Computed binder replacements against an SDR family oxidoreductase from Syntrophales

The target is an SDR family NAD(P)-dependent oxidoreductase from Syntrophales.

Target sequence: MEPLSGKNILITGAGSGIGRLMAHYFADEKAHVALVDINEQAAKSVTREISSRNVRASYYLCNIAESEAVAQTADRIRRNFGAVDVLANNAGTVVANRSSILPSKKCNEP

Starting binder: MEIDLSELIKNYESQVGTLISIFSERAKKHKDEKLKKRLKQLEKDFKELVEDVKKEYSGEITEKQRKEIEDEVDKIVEKFLKQ

Modelled complex:
């Protein structure tokens, strides 16, 4: 596996259990992590959990069911965080196809 | 609101499969027997959860039922993180 140190990882659903665990994994690998979730407090909490590992971590509130919000959040991530090397897509919605919500070309597909 | 149980399970299985794969490579590379044991337990816990969910629910589920499943997933993750 390619070294993850210094790479920019985007995790959607990062406030949830599986996404939270992936955030810990990538931080342990010394990657930089952008945490995206509809629950801002959950994303903020996970950001705090991993901050002790001296990696870049930032959180973003985004309802991925709304395409305008997705586009705005992607732009913010690109400006503030940088180009995304890995996408860990853990977000799902009750009635929406998550692949139709987040453009794959903006975030390197895993 | 109603949620397709089959799609929810598929999403969890995909996410857990990815997670097991990346952690397993790390455990092998570092010869980390503790991590390997933790991953086996995590996989077992998720498989048991999926079986229980399929027995208890079918078709479409409510948001409350989805939250109950999420809470069980969170317990499994918390257990793994505390090891």
């Amino acid at each position: 596996m390619e070294p993850l140190s210094g790479k920019n990882i985007l995790i959607t659903g990062a406030g949830s259990g599986i996404g939270r665990l992936m955030a810990h994994y990538f931080a342990d690998e010394k990657a930089h992590v952008a945490l995206v979730d509809i629950n801002e407090q959950a994303a903020k909490s996970v950001t705090r959990e991993i901050s002790s590992r001296n990696v870049r971590a930032s959180y973003y509130l985004c309802n991925i069911a709304e395409s305008e919000a997705v586009a705005q959040t992607a732009d913010r991530i690109r400006r503030n965080f940088g180009a995304v090397d890995v996408l860990a897509n853990n977000a799902g919605t009750v009635v929406a196809n998550r692949s139709s919500i987040l453009p794959s070309k903006k975030c390197n597909e895993p | 609101m109603e949620i397709d149980l089959s799609e929810l399970i598929k999403n969890y299985e995909s996410q857990v499969g990815t997670l097991i794969s990346i952690f397993s490579e790390r455990a092998k590379k570092h010869k980390d027997e503790k991590l390997k044991k933790r991953l086996k337990q995590l996989e077992k816990d998720f498989k048991e959860l999926v079986e229980d969910v399929k027995k208890e629910y079918s078709g479409e589920i409510t948001e409350k039922q989805r939250k109950e499943i999420e809470d069980e997933v969170d317990k499994i993750v918390e257990k793994f993180l505390k090891q």

Every structure and every binding outcome on this page was computed, not measured, and any of them may be wrong.

1. The first mutant carried Q15E + L81E. Q15, on helix 1 of the binder, packed against target I18 and N90, and its side chain hydrogen-bonded to the backbone of N90. L81, on helix 3, sat against target R20, L21 and H24. The mutant was predicted to bind more weakly than the starting design, which stayed the current lead. E15 still touched I18 and N90 but lost the hydrogen bond. E81 formed a salt bridge with target R20, while the bridge from binder E78 to that same arginine disappeared. Trading a greasy side chain for a charged one probably cost packing without adding much net attraction, though the two replacements were not separated.

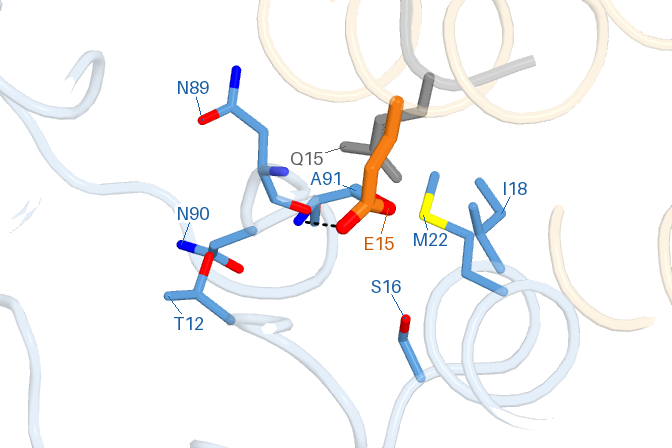
Close-up of Q15E near target I18, N90 and A91, with the old side chain in gray, the new one in orange and the target's residues in blue. Each close-up shows one of several predicted models, with close polar atoms joined by dashes; a bond that most other predictions lack is treated as absent in the text.

2. The next mutant combined K10E + I22L, both on helix 1. K10 had no steady contact with the target, and I22 packed on target Y25. This one came out ahead in the prediction and became the current lead. E10 still touched nothing steadily, and L22 kept its place against Y25. Elsewhere, binder T18 no longer packed on target M22, nor R26 on target E29. The contacts do not explain the gain; they show only that leucine, as greasy as isoleucine, suits the surface of Y25.

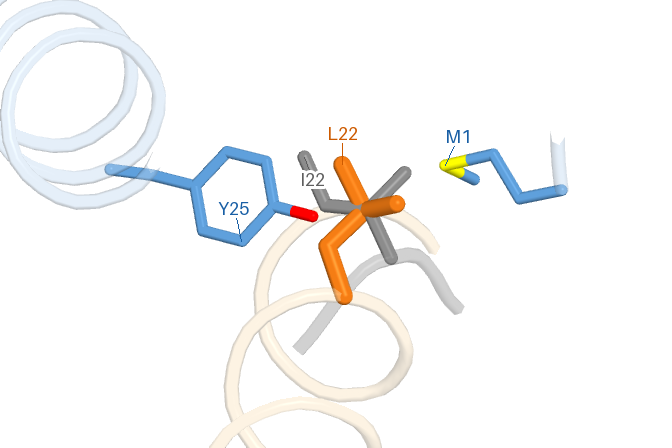
Close-up of I22L beside target M1 and Y25.

3. M1D + K29R followed. Neither M1, in the loop at the start of the binder, nor K29, on helix 1, had a steady contact with the target. The mutant was predicted to bind better than the current lead and replaced it. D1 remained without a steady contact, but R29 formed a salt bridge with target E29. Binder R26 added a salt bridge to target D28, T18 packed on M22 again, and the side chain of S14 hydrogen-bonded to the backbone of target A91. A likely reason is the stronger pairing of positive binder side chains with the acidic D28 and E29. Lysine carries the same charge as arginine, so reach may matter here as well.

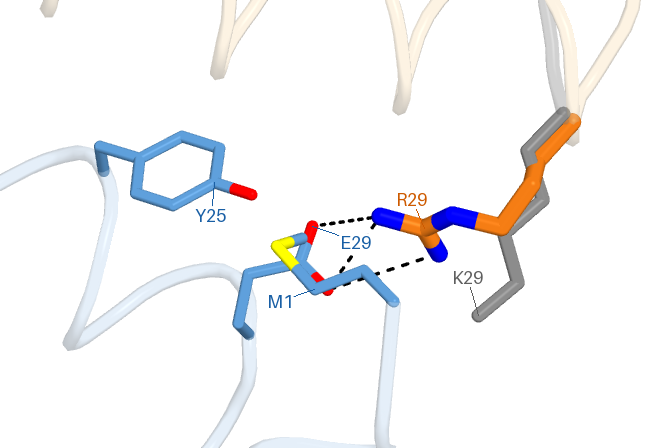
Close-up of K29R near target M1, Y25 and E29, with the old binder laid onto the new pose.

4. F80Y + L81M changed two neighbors on helix 3. F80 packed on target L21, and L81 on R20, L21 and H24. The pair was predicted to be damaging, and the current lead stayed in place. Y80 and M81 nevertheless kept every one of those contacts. Around them, binder L22 picked up target F26 while R26 stopped packing on D28. Such small shifts do not account for the result, and neither replacement can be blamed alone.

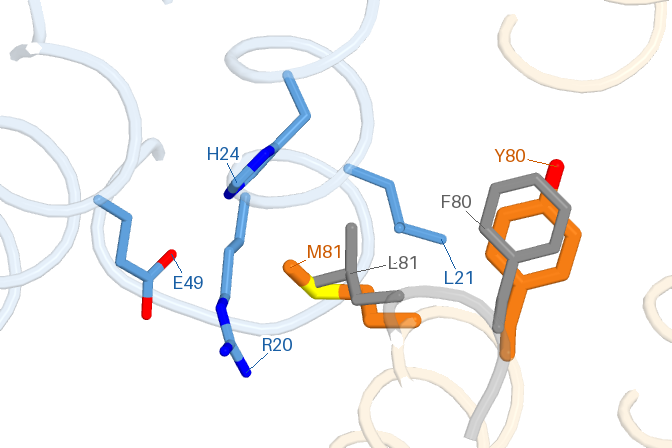
Close-up of F80Y and L81M near target R20, L21 and H24.

5. L19I + V77F came next. L19, on helix 1, packed on target I18, L21 and M22; V77, on helix 3, packed on G17 and L21. The mutant came out level with the current lead in the prediction, so nothing was carried forward. I19 kept I18 and L21 but lost M22, and F77 held both of its old contacts. The R26 side chain gained a hydrogen bond to the backbone of target D28, while S14 lost its bond to A91 and Q15 its packing on N90 and G92. Both new side chains are still greasy, which probably explains why the change was tolerated.

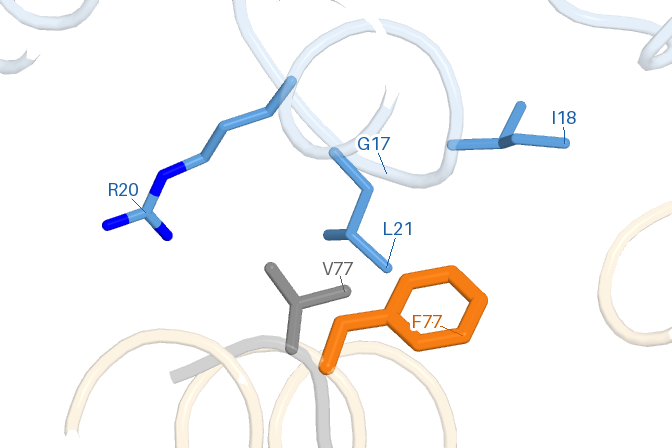
Close-up of V77F near target G17, I18, R20 and L21.

6. E25Y + R26L replaced two charged neighbors on helix 1. E25 only grazed target M1. R26 did far more, packing on Y25 and D28 and forming salt bridges with D28 and E29. The mutant was predicted to bind far worse, and the current lead stood. The binder settled elsewhere on the target, with Y25 and L26 of the binder both packed on target I101. Losing the original contacts fits the large drop, but they do not reveal which replacement caused the move.

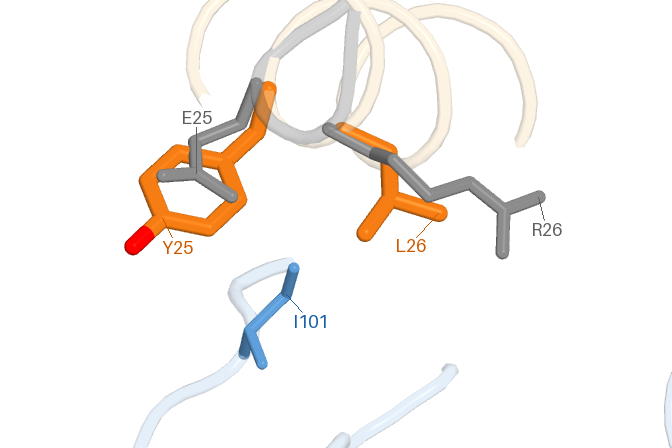
Close-up of E25Y and R26L near target I101, with the old binder laid onto the new pose.

7. L19H + R26Y returned to two helix 1 positions. L19 was packed on target I18, L21 and M22, and R26 held its salt bridges to D28 and E29 along with packing on Y25 and D28. In the prediction this mutant came out far behind, leaving the current lead unchanged. H19 kept L21 and M22 but lost I18. Y26 packed on Y25, D28 and E29, with no salt bridge. Histidine is more polar than leucine and probably a poor match for this greasy patch; how much the change at 26 added is unknown.

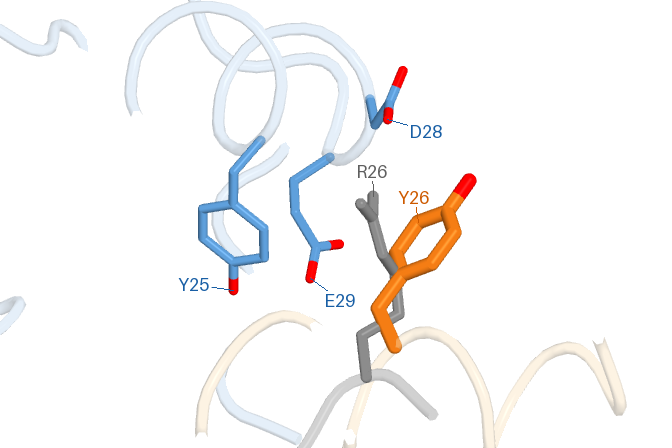
Close-up of R26Y near target Y25, D28 and E29.

8. T18D + L81K paired a helix 1 residue with one on helix 3. T18 packed on target M22 and L102, and its side chain hydrogen-bonded to the backbone of G92. L81 packed on R20, L21 and H24. The mutant was predicted to bind more weakly, so the current lead was kept. D18 was left with only a slight touch on M22, and K81 lost its packing and sat close to target R20, which has the same charge. That repulsion, together with the lost greasy contact, is a likely part of the cost, although D18 may share it.

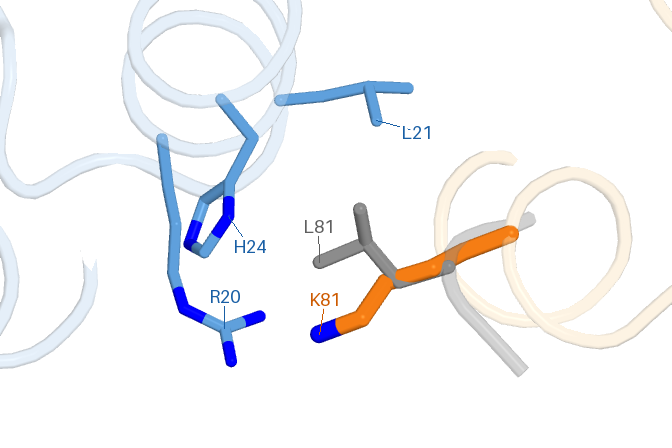
Close-up of L81K near target R20, L21 and H24.

9. S21R + R29D were both on helix 1. S21 had no steady contact with the target, while R29 held the salt bridge to target E29. The prediction judged the pair damaging, and the current lead did not change. R21 found no steady contact, and neither did D29. S14 and Q15 also lost their side-chain hydrogen bonds to the backbones of A91 and N90. The likeliest reason is at position 29, where a negative side chain replaced a positive one facing an acidic residue, but S21R was not tested separately.

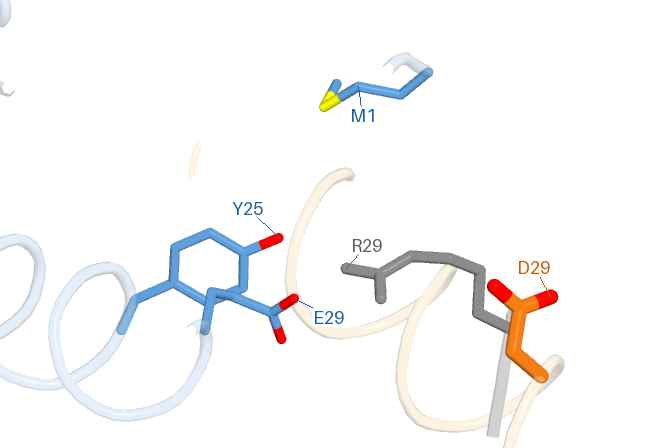
Close-up of R29D near target M1, Y25 and E29.

10. L22M + R26M put methionine at two helix 1 positions. L22 packed on target M1 and Y25, and R26 had its packing on Y25 and D28 plus the salt bridges to D28 and E29. The mutant was predicted to be tolerated, binding about as well as the current lead, which was retained. M22 packed on Y25 and F26. M26 made no salt bridge but packed on Y25, D28 and E29. Methionine is long and greasy, so its packing may have made up for the lost charge.

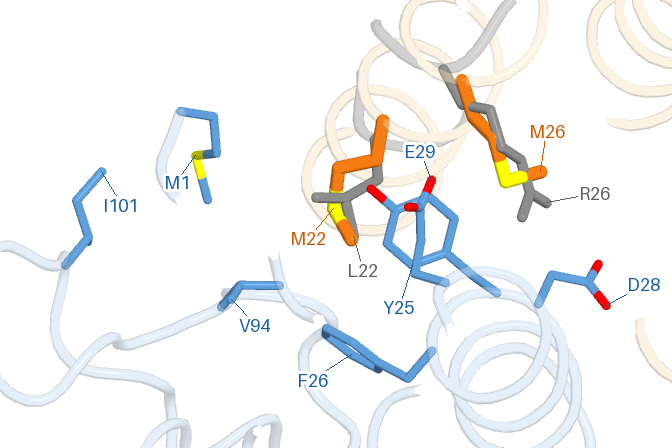
Close-up of L22M and R26M near target M1, Y25, F26, D28 and E29.

11. L22F + R26I changed the same two positions, again starting from L22 on target M1 and Y25 and from R26 with its packing and two salt bridges. This mutant was predicted to bind much more weakly, and the current lead remained. The binder took up a different position, with F22 packed on target M22, F26 and V86, and I26 only brushing target E2. Phenylalanine is bulkier than leucine or methionine, and isoleucine is shorter than arginine or methionine, so poor fit is a reasonable guess for one or both.

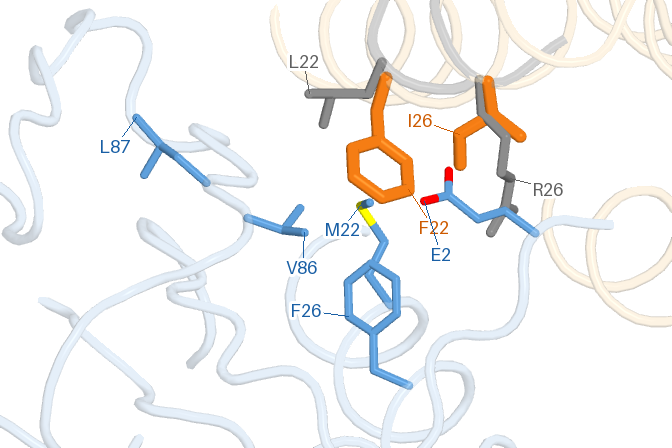
Close-up of L22F and R26I near target E2, M22, F26 and V86, with the old binder laid onto the new pose.

12. E78D + F80L altered helix 3. E78 formed a salt bridge with target R20, and F80 packed on L21. The mutant came out behind in the prediction and was not carried forward. D78 still bridged to R20, and L80 still packed on L21. Binder Y12 gained I18 and F23 gained L21, while L42 lost L21. Both new side chains are smaller than the old ones, which may have loosened the fit, but the contacts themselves offer no clear explanation.

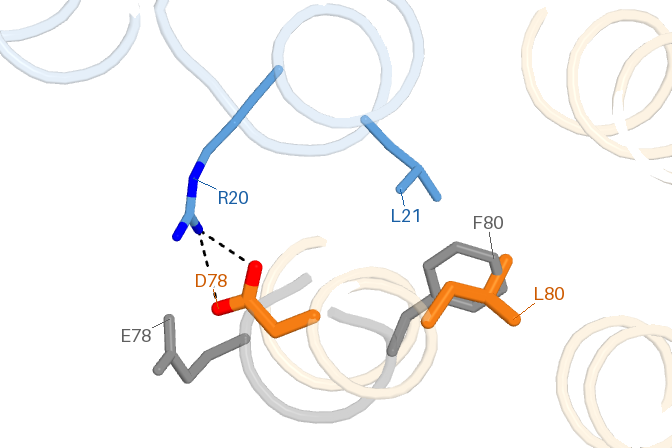
Close-up of E78D and F80L near target R20 and L21.

13. S14F + L81R joined helix 1 to helix 3. The S14 side chain hydrogen-bonded to the backbone of target A91, and L81 packed on R20, L21 and H24. The mutant was predicted to bind worse than the current lead, which held its place. F14 made no steady contact. R81 still packed on R20 and L21 but lost H24, and it brought a second positive charge close to R20. Like charges repel, a probable contributor here, though the loss at position 14 cannot be ruled out.

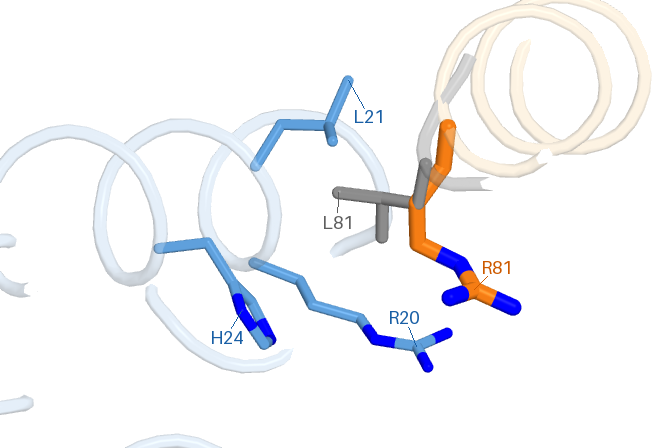
Close-up of L81R near target R20, L21 and H24.

14. L22T + F23V were adjacent replacements on helix 1. L22 packed on target M1 and Y25, and F23 on Y25. Together they were predicted to be damaging, so the current lead was unchanged. T22 and V23 both still reached Y25, but the contact with M1 was gone. Other contacts went too: T18 with M22, L42 with L21, and the salt bridge from R26 to D28. Both new side chains are smaller, and threonine is more polar, so weaker greasy packing is the likely reason.

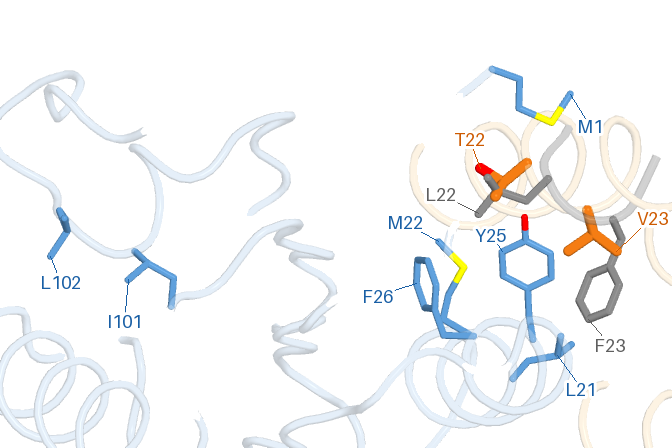
Close-up of L22T and F23V near target M1, M22, Y25 and F26.

15. L19I + F23L brought isoleucine back to position 19, this time with a change at 23. L19 packed on target I18, L21 and M22, and F23 on Y25. The mutant was predicted to bind more tightly and became the current lead. I19 kept its three contacts and added Y25, L23 stayed on Y25, and R29 also packed on M1. In exchange, the side-chain hydrogen bonds from S14 to A91 and from Q15 to N90 were lost. The added greasy packing may have outweighed them. L19I had come out level alongside V77F, so the gain cannot be assigned to it alone.

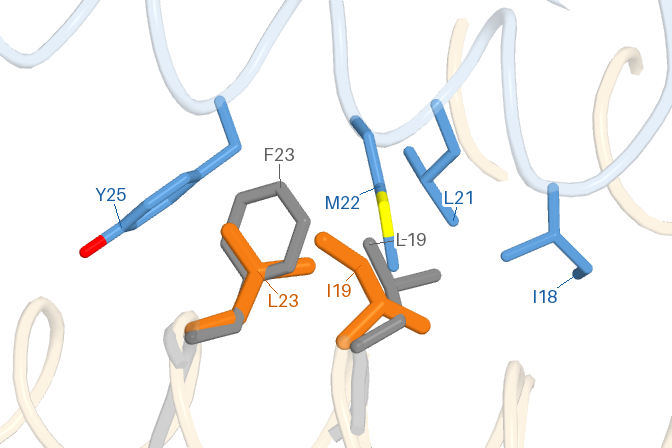
Close-up of L19I and F23L near target I18, L21, M22 and Y25.

16. T18S + E70N trimmed helix 1 and changed helix 3. T18 packed on target M22, and E70 only grazed S16. The pair was predicted to be neutral, and the current lead stayed as it was. S18 was left with a faint touch on M22, N70 had no steady contact, and binder F46 gained packing on I18. The original contacts were modest, which probably explains why so little changed.

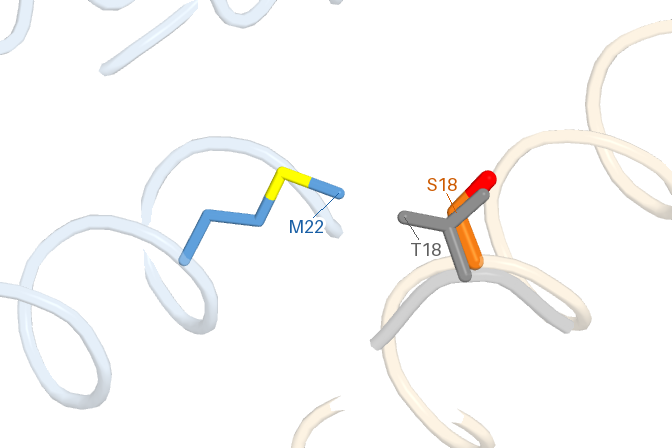
Close-up of T18S near target M22.

The best design overall was therefore the mutant from paragraph 15, predicted to bind far better than the starting binder. It differs from the start by M1D, K10E, L19I, I22L, F23L and K29R.

Final binder: DEIDLSELIENYESQVGTIISLLSERAKRHKDEKLKKRLKQLEKDFKELVEDVKKEYSGEITEKQRKEIEDEVDKIVEKFLKQ

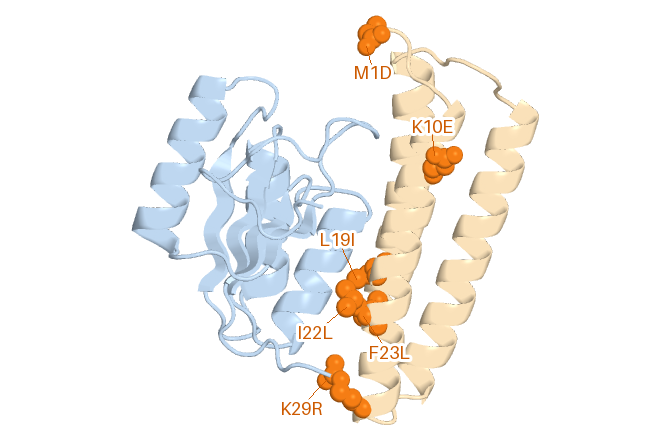
The whole final complex, with the target in pale blue, the binder in pale orange and the side chains that differ from the start as orange spheres.

What this target wants from a binder

The predictions favor a helix 1 with a greasy face against target I18, L21, M22 and Y25. Position 19 suits leucine or isoleucine; histidine appeared only in a far weaker pair. Position 22 suits leucine, with methionine tolerated, while the pairs containing threonine or phenylalanine fell behind. Position 23 did well as leucine, and valine was in a losing pair.

Beside that face, the acidic D28 and E29 favor arginine at 26 and 29. Aspartate at 29 is best avoided. At 26 the charge may not be essential, since methionine was tolerated, but the pairs with leucine, tyrosine or isoleucine did far worse.

On helix 3, keep leucine at 81: glutamate, methionine, lysine and arginine all came in weaker pairs, and the two positive ones sat close to target R20. Keep glutamate at 78 to pair with R20, and phenylalanine at 80 against L21, though the evidence for both comes only from paired changes. Valine at 77 could become phenylalanine without a predicted loss.

Polar contacts along the edge look less decisive. Threonine at 18 could become serine, and the best design did without the side-chain hydrogen bonds from S14 and Q15.